Q: A loop tyrosine sits beside a proline at this site on a tetratricopeptide repeat-containing protein. How does a 67-residue minibinder meet it?

The target: MKKWMFFGALLCLGLGGCATHGCDTSAPGSPCRADYLLYQNDMLQAKLLINERREENYELASALLKRAAKQDATGEAEFYQAVLLIRLGADEHQVNDMLKESADRKYPLAIALLAERTATRDQEKALIYRSQYDELDVAKSGYPSFAQALIVVNKLVARNK

The starting binder: SIRKAIEKALEYARENFLFEEARRLEELAEKVDDEEEGGGYSKEEVKEALVDILGERLAKKFDSYFD

Folding the sequences together gives this model.
Amino acid sequence: MKKWMFFGALLCLGLGGCATHGCDTSAPGSPCRADYLLYQNDMLQAKLLINERREENYELASALLKRAAKQDATGEAEFYQAVLLIRLGADEHQVNDMLKESADRKYPLAIALLAERTATRDQEKALIYRSQYDELDVAKSGYPSFAQALIVVNKLVARNK
Amino acid sequence: SIRKAIEKALEYARENFLFEEARRLEELAEKVDDEEEGGGYSKEEVKEALVDILGERLAKKFDSYFD
Repeated sequence: MKKWMFFGALLCLGLGGCATHGCDTSAPGSPCRADYLLYQNDMLQAKLLINERREENYELASALLKRAAKQDATGEAEFYQAVLLIRLGADEHQVNDMLKESADRKYPLAIALLAERTATRDQEKALIYRSQYDELDVAKSGYPSFAQALIVVNKLVARNK
Repeated sequence: SIRKAIEKALEYARENFLFEEARRLEELAEKVDDEEEGGGYSKEEVKEALVDILGERLAKKFDSYFD
């Protein structure tokens, strides 16, 4: 029991609200568990490809993120799609729309990046994003302080290592 | 040890900005500590948890820390 609950609790906590009445991601062999495992693999593989900074892998990373977005409740998939768009020099409206989708799900790094990207054009709106970050319970979620989040997102969006 | 393997995986996750995985690894570490030095969890169960969190290829990098 305790060992089974250990694995189940980890999976459920990873998705927040997705493990409710219609789907048990902890049950071996269930369709929900298979979908959850695929989502985890897609998301992780995409992040590792993005961190390698090899542009020839960005098409694969994008495809993995698009598939992961179907299961992702956290906004992480949209955030990393925005990272790729920025690195590839995509249109600013396209980038901001993707980041707003991520921030709407309260993804901390998207909120931080929007605060930074907005600061020179609309300081009042940038302060609203900063306030949204301060309202997050990042200590319990394992995400960094706002200052550290800015360092992280600046490293992620930079074209060069 | 089990704790060492989790600590190294957590260090890797944080260094590579894998914060969702780091959160899951912290929860794993808390459960292992609550069970008095992992007395309720085998090495194989924790290795499977690492595979669930980090995928098989990455999780294998931490196998030696269990010894």

A: That tyrosine, target Tyr143, lies against binder Phe19 and hydrogen-bonds to binder Glu20. All structures here come from a model, and the effects on binding are predicted from them, not measured. Each variant is compared with the parent sequence, the best design so far.

Q: Binder Arg24, in helix 2, grazes target Tyr36 and Gln40. What does Arg24Gln do?

A: The predicted effect is neutral, so the parent stays. Gln24 rests on target Leu11 and Cys12, and binder Leu28 and Tyr41 reach target Trp4, without evident benefit.

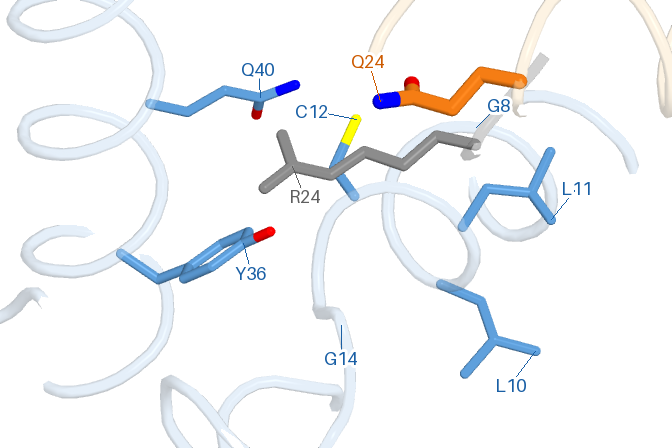
Arg24Gln, with the old side chain gray, the new one orange, and target residues including Leu11, Cys12, Tyr36 and Gln40 blue. Only one of the repeated predictions is pictured each time, with dashes for its possible hydrogen bonds; the text follows the consensus of the predictions, so the two can differ.

Q: Binder Phe19, also in helix 2, nestles among target Leu109, Tyr143, Pro144 and Val152. What about Phe19Arg?

A: It has a strongly negative predicted effect. No reliable bound arrangement emerges, probably because this nonpolar pocket cannot compensate for burying a charge.

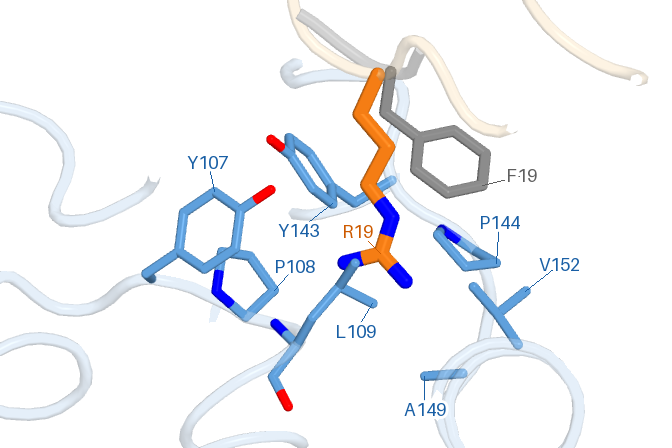
Phe19Arg laid onto the parent's pose, near target Leu109, Tyr143, Pro144 and Val152.

Q: And Phe19Asn, in the same pocket?

A: The prediction is again strongly negative, with no dependable placement. Asparagine is uncharged, so losing the ring's broad nonpolar surface seems costly in itself.

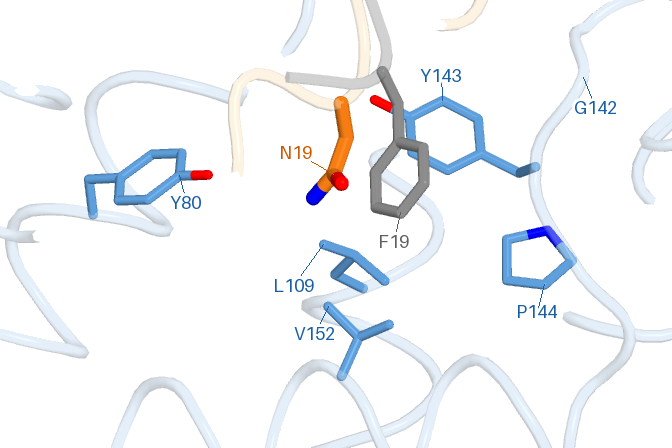
Phe19Asn among target Leu109, Tyr143, Pro144 and Val152.

Q: Binder Leu18, in a loop, leans on target Leu44 and Lys47. How does Leu18Asp fare?

A: Its predicted effect is sharply negative. The binder's position becomes uncertain. Aspartate could in principle pair with lysine, but this spot likely needs hydrocarbon against the leucine and the lysine's stem.

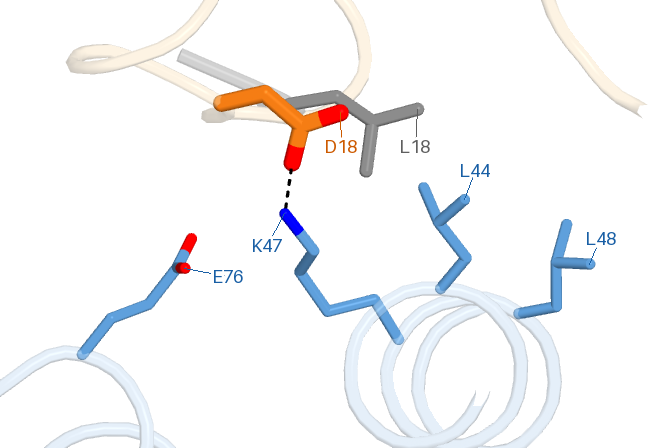
Leu18Asp beside target Leu44, Lys47 and Leu48.

Q: Binder Ala49, in helix 3, has no lasting target contact. What happens with Ala49His?

A: The predicted effect is positive, and His49 enters the parent sequence. The binder shifts, but histidine finds no steady partner either, so the contacts leave the gain unexplained.

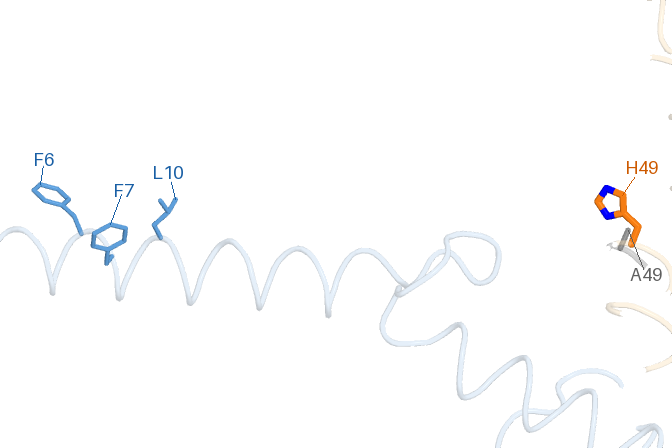
Ala49His with target Phe6, Phe7 and Leu10.

Q: What about Leu18Tyr/Leu54Met? Binder Leu18 touches target Leu44 and Lys47, while binder Leu54, in another loop, skims Leu44.

A: Together they have a negative predicted effect. Tyr18 keeps target Lys47 but loses Leu44, and Met54 only brushes the surface. Binder Arg24 and Asp52 gain hydrogen bonds to target Tyr36. Poorer packing at position 18 may outweigh those, though neither edit is isolated.

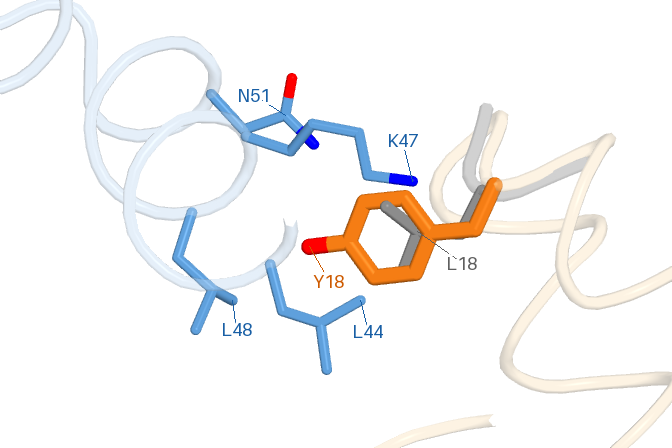
Leu18Tyr near target Leu44, Lys47 and Asn51.

Q: Binder loop residue Phe17 lies on target Val152, Lys155 and Leu156. What of Phe17Trp/Leu54Met, which also changes the leucine skimming target Leu44?

A: The prediction is strongly negative. Trp17 keeps the same partners, Met54 stays marginal, and binder Leu58 gains target Leu44. The larger ring may fit poorly, but the contacts do not show why the pair suffers.

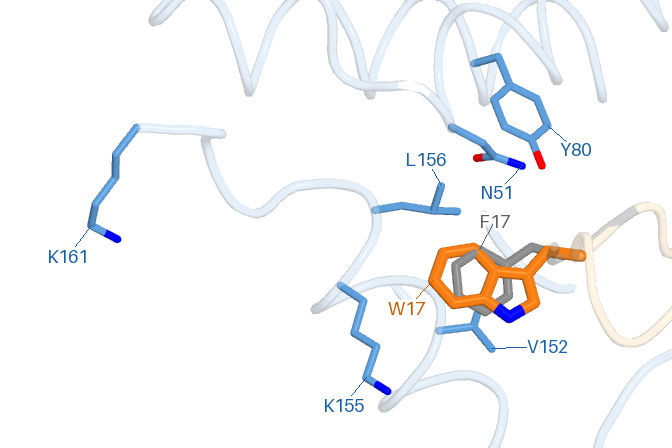
Phe17Trp against target Val152, Lys155 and Leu156.

Q: Leu54Tyr/Leu58Ala changes that same leucine and binder Leu58, which meets target Leu48 from helix 4. What follows?

A: A large negative effect is predicted. Both new residues only graze target Leu44, and binder Glu20 loses its hold on target Tyr143. Lost packing and the lost hydrogen bond may both contribute.

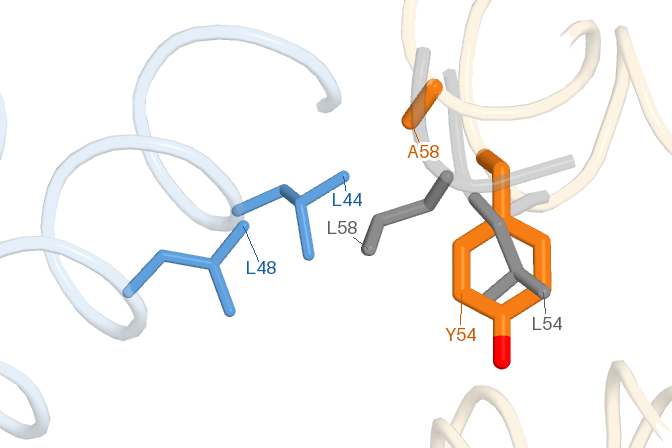
Leu54Tyr/Leu58Ala near target Leu44 and Leu48.

Q: Binder Glu26, in helix 2, has no steady partner, and binder loop residue Gly55 hardly reaches target Leu44. How about Glu26Met/Gly55Asn?

A: This comes out positive in the prediction, and both edits are carried forward. Met26 settles against target Gly142, and Asn55 against target Leu44. Added packing on two sides of the site plausibly helps, though neither edit can claim the credit alone.

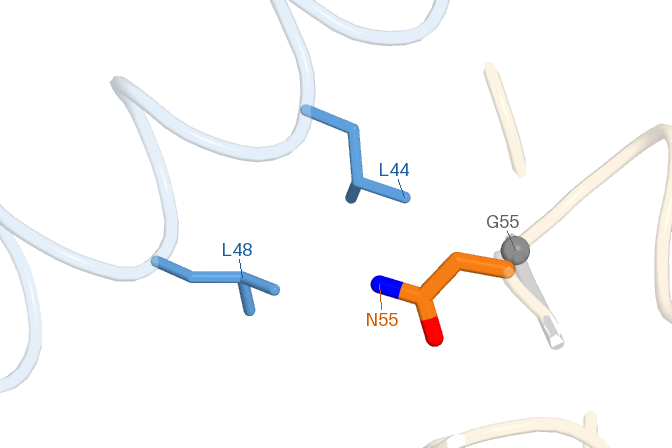
Gly55Asn beside target Leu44 and Leu48.

Q: What does Leu18Val do where the binder's leucine meets target Leu44 and Lys47?

A: The predicted effect is strongly negative. No convincing complex forms. Valine is nonpolar but shorter and branched near the backbone, suggesting that reach and shape matter here too.

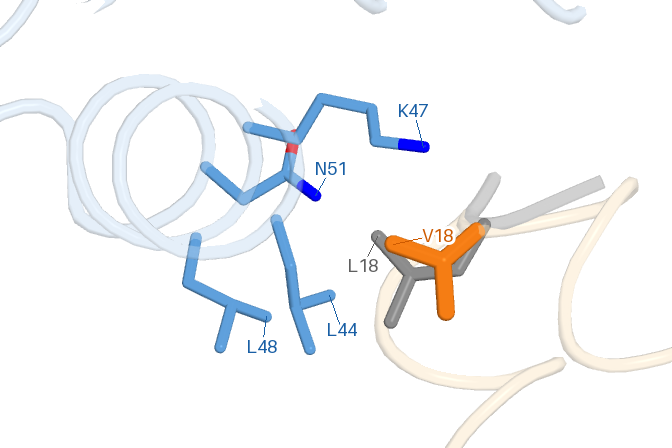
Leu18Val near target Leu44, Lys47 and Leu48.

Q: Binder Met26 now rests on target Gly142. And with Met26Ile?

A: The prediction is essentially unchanged, and Met26 stays. Ile26 only brushes target Ser141 and Gly142, so close packing here appears dispensable.

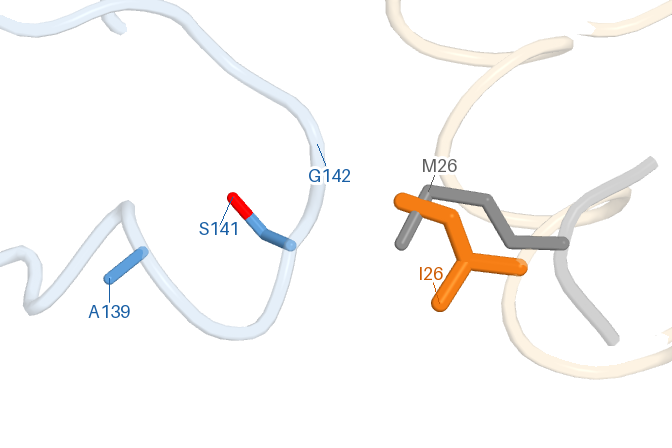
Met26Ile by target Ala139, Ser141 and Gly142.

Q: Binder Asn16, in helix 1, makes a backbone hydrogen bond to target Asn51. What about Asn16Thr?

A: A neutral effect is predicted, leaving the parent as it is. Thr16 keeps the bond, presumably because a backbone interaction depends little on the side chain.

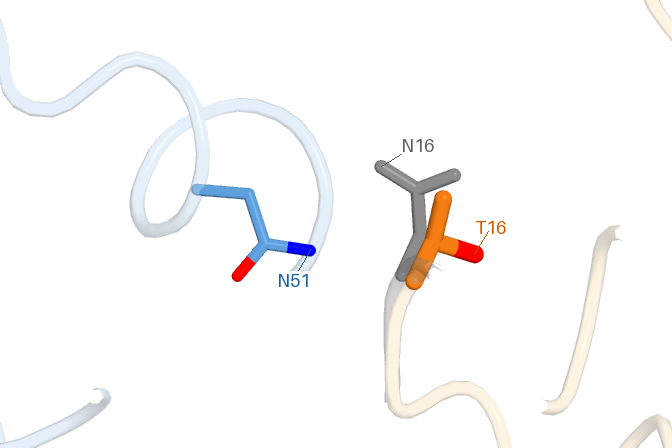
Asn16Thr beside target Asn51.

Q: How does Phe19Asp fare in the pocket of target Leu109, Tyr143, Pro144 and Val152?

A: Its predicted effect is heavily negative. The binder cannot be placed reliably. A short carboxylate would likely underfill the pocket and be costly to strip of water.

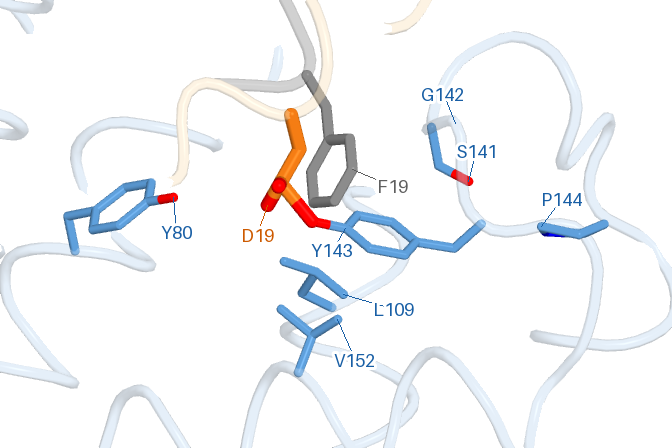
Phe19Asp among target Leu109, Tyr143, Pro144 and Val152.

Q: In helix 2, binder Glu21 forms a salt bridge with target Lys47, and binder Arg23 touches target Ser141. What does Glu21Ile/Arg23Asn do?

A: The pair is predicted to have a negative effect. Ile21 just grazes target Leu44, Asn23 meets target Gly142, and binder Phe19 loses target Leu109. New contacts with target Leu48 do not compensate. The missing salt bridge is a plausible cause, but it is not isolated.

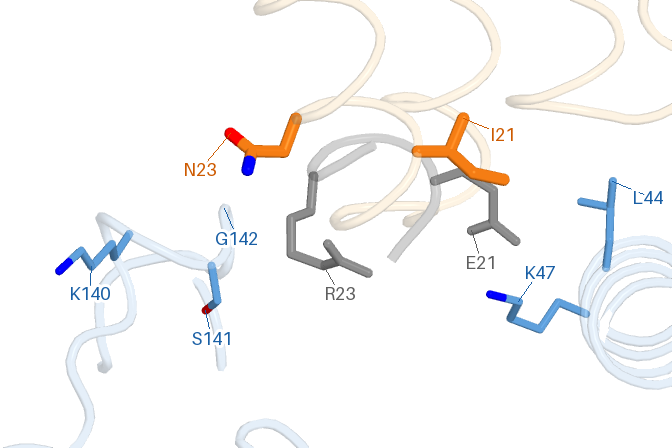
Glu21Ile/Arg23Asn with target Leu44, Lys47, Ser141 and Gly142.

Q: And Phe19Met, replacing the ring that touches target Tyr143 and its nonpolar neighbours?

A: Strongly negative, by the prediction. Met19 keeps target Leu109, Pro144 and Val152 but loses Tyr143, and the binder shifts. Alongside the arginine, asparagine and aspartate results, this suggests the pocket needs a flat aromatic ring as well as hydrophobicity.

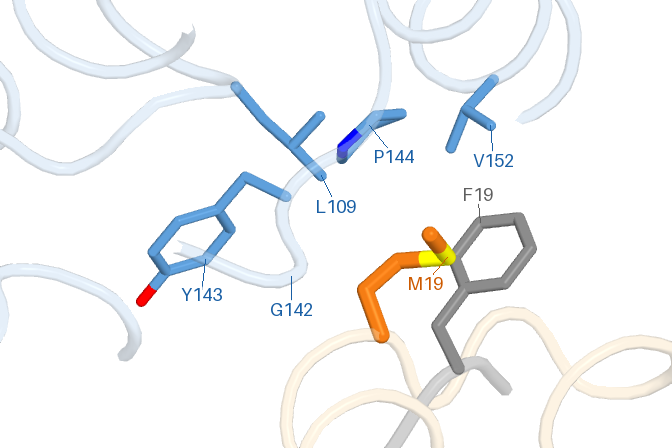
Phe19Met among target Leu109, Tyr143, Pro144 and Val152.

Q: Binder Phe17 covers target Val152, Lys155 and Leu156, with a backbone hydrogen bond to target Tyr80. Binder Glu20 bonds to target Tyr143. What about Phe17Leu/Glu20Asn?

A: The predicted effect is large and negative. The binder moves, and Leu17 keeps the backbone bond but covers only Leu156. Asn20 trades Tyr143 for target Glu76. Either loss could be responsible.

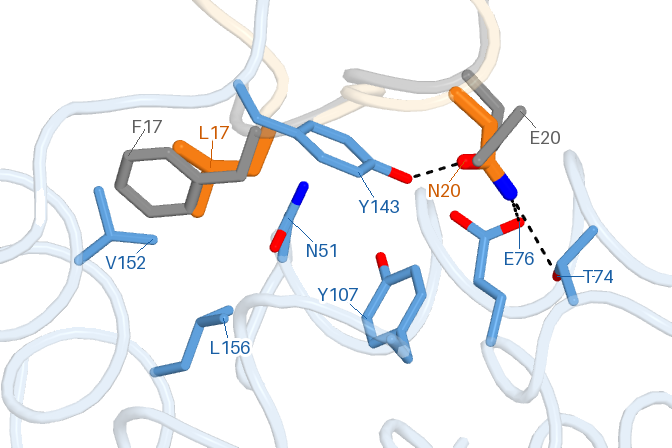
Phe17Leu/Glu20Asn with target Glu76, Tyr143, Val152 and Leu156.

Q: What does Phe17Gly do on its own, at that same patch?

A: It too is strongly negative in the prediction. The backbone bond to target Tyr80 survives, but the ring's packing vanishes, as does binder Asp52's salt bridge with target Arg33. The side chain seems to supply much of this position's value, and glycine may also loosen the loop.

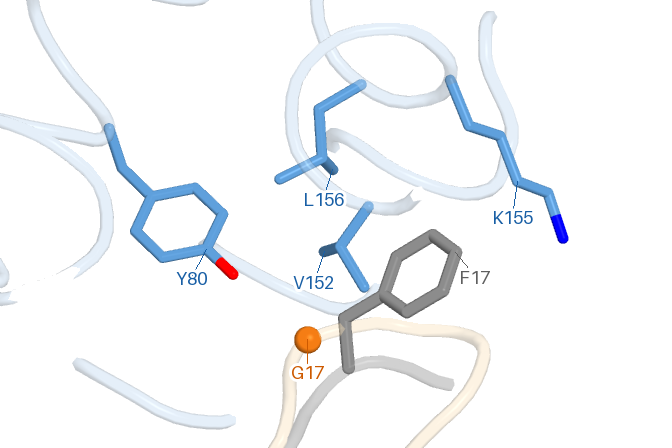
Phe17Gly near target Tyr80, Val152, Lys155 and Leu156.

Q: Phe19Met/Glu21Leu changes the binder's ring against target Tyr143 and its bridge to target Lys47. What is the result?

A: The predicted effect is severely negative. No trustworthy arrangement is found. Phe19Met was already very costly alone, and removing the charge pair may unsettle the binder further.

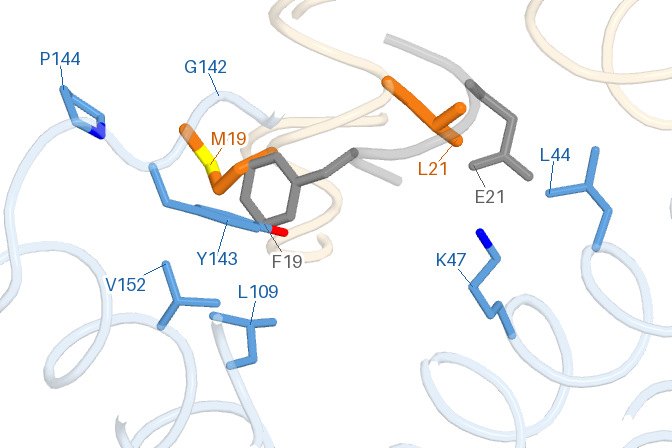
Phe19Met/Glu21Leu with target Leu44, Lys47, Leu109 and Tyr143.

Q: Binder Arg23 touches target Ser141, and binder His49 has no steady partner. How does Arg23Lys/His49Val fare?

A: A positive effect is predicted, and both edits join the parent sequence. Lys23 keeps Ser141, and Val49 has no lasting contact. Binder Glu20, Arg24 and Asp52 gain packing on target Thr74, Gln40 and Leu37, respectively. The benefit may therefore be indirect, and it cannot be assigned to either edit.

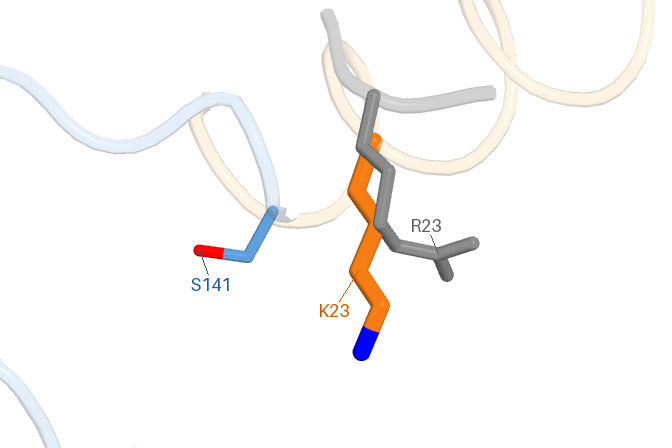
Arg23Lys beside target Ser141.

Q: Which design is best overall?

A: The one carrying Arg23Lys/Glu26Met/Ala49Val/Gly55Asn, which is predicted to be far better than the start and has a confidently modelled interface.

Its sequence: SIRKAIEKALEYARENFLFEEAKRLMELAEKVDDEEEGGGYSKEEVKEVLVDILNERLAKKFDSYFD

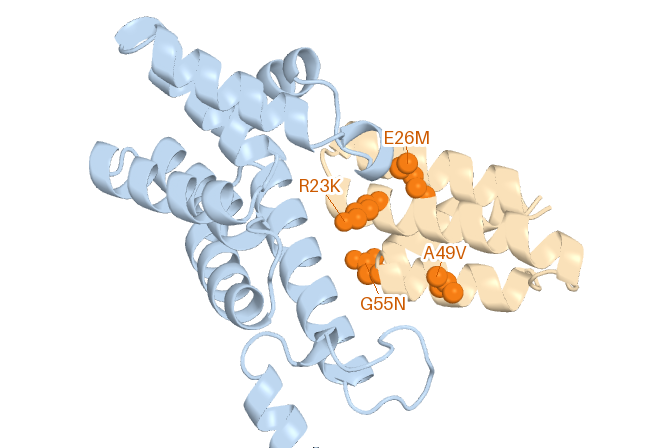
The final complex, with the target pale blue, the binder pale orange and side chains that differ from the start as orange spheres.

Q: What does this target want from a binder?

A: The predictions favor three consecutive nonpolar anchors on the binder: Phe17 over target Val152, Lys155 and Leu156; Leu18 against target Leu44 and Lys47; and Phe19 among target Leu109, Tyr143, Pro144 and Val152. They also favor keeping binder Glu20 for target Tyr143, Glu21 for target Lys47 and Leu58 for target Leu48, though that evidence comes from paired edits.

They disfavor charged or small polar side chains in place of Leu18 or Phe19, and removing the ring at 17. Even the nonpolar substitutes valine at 18 and methionine at 19 fare badly. The predicted gains come from leaving the anchors intact and adjusting their surroundings, at binder positions 23, 26, 49 and 55.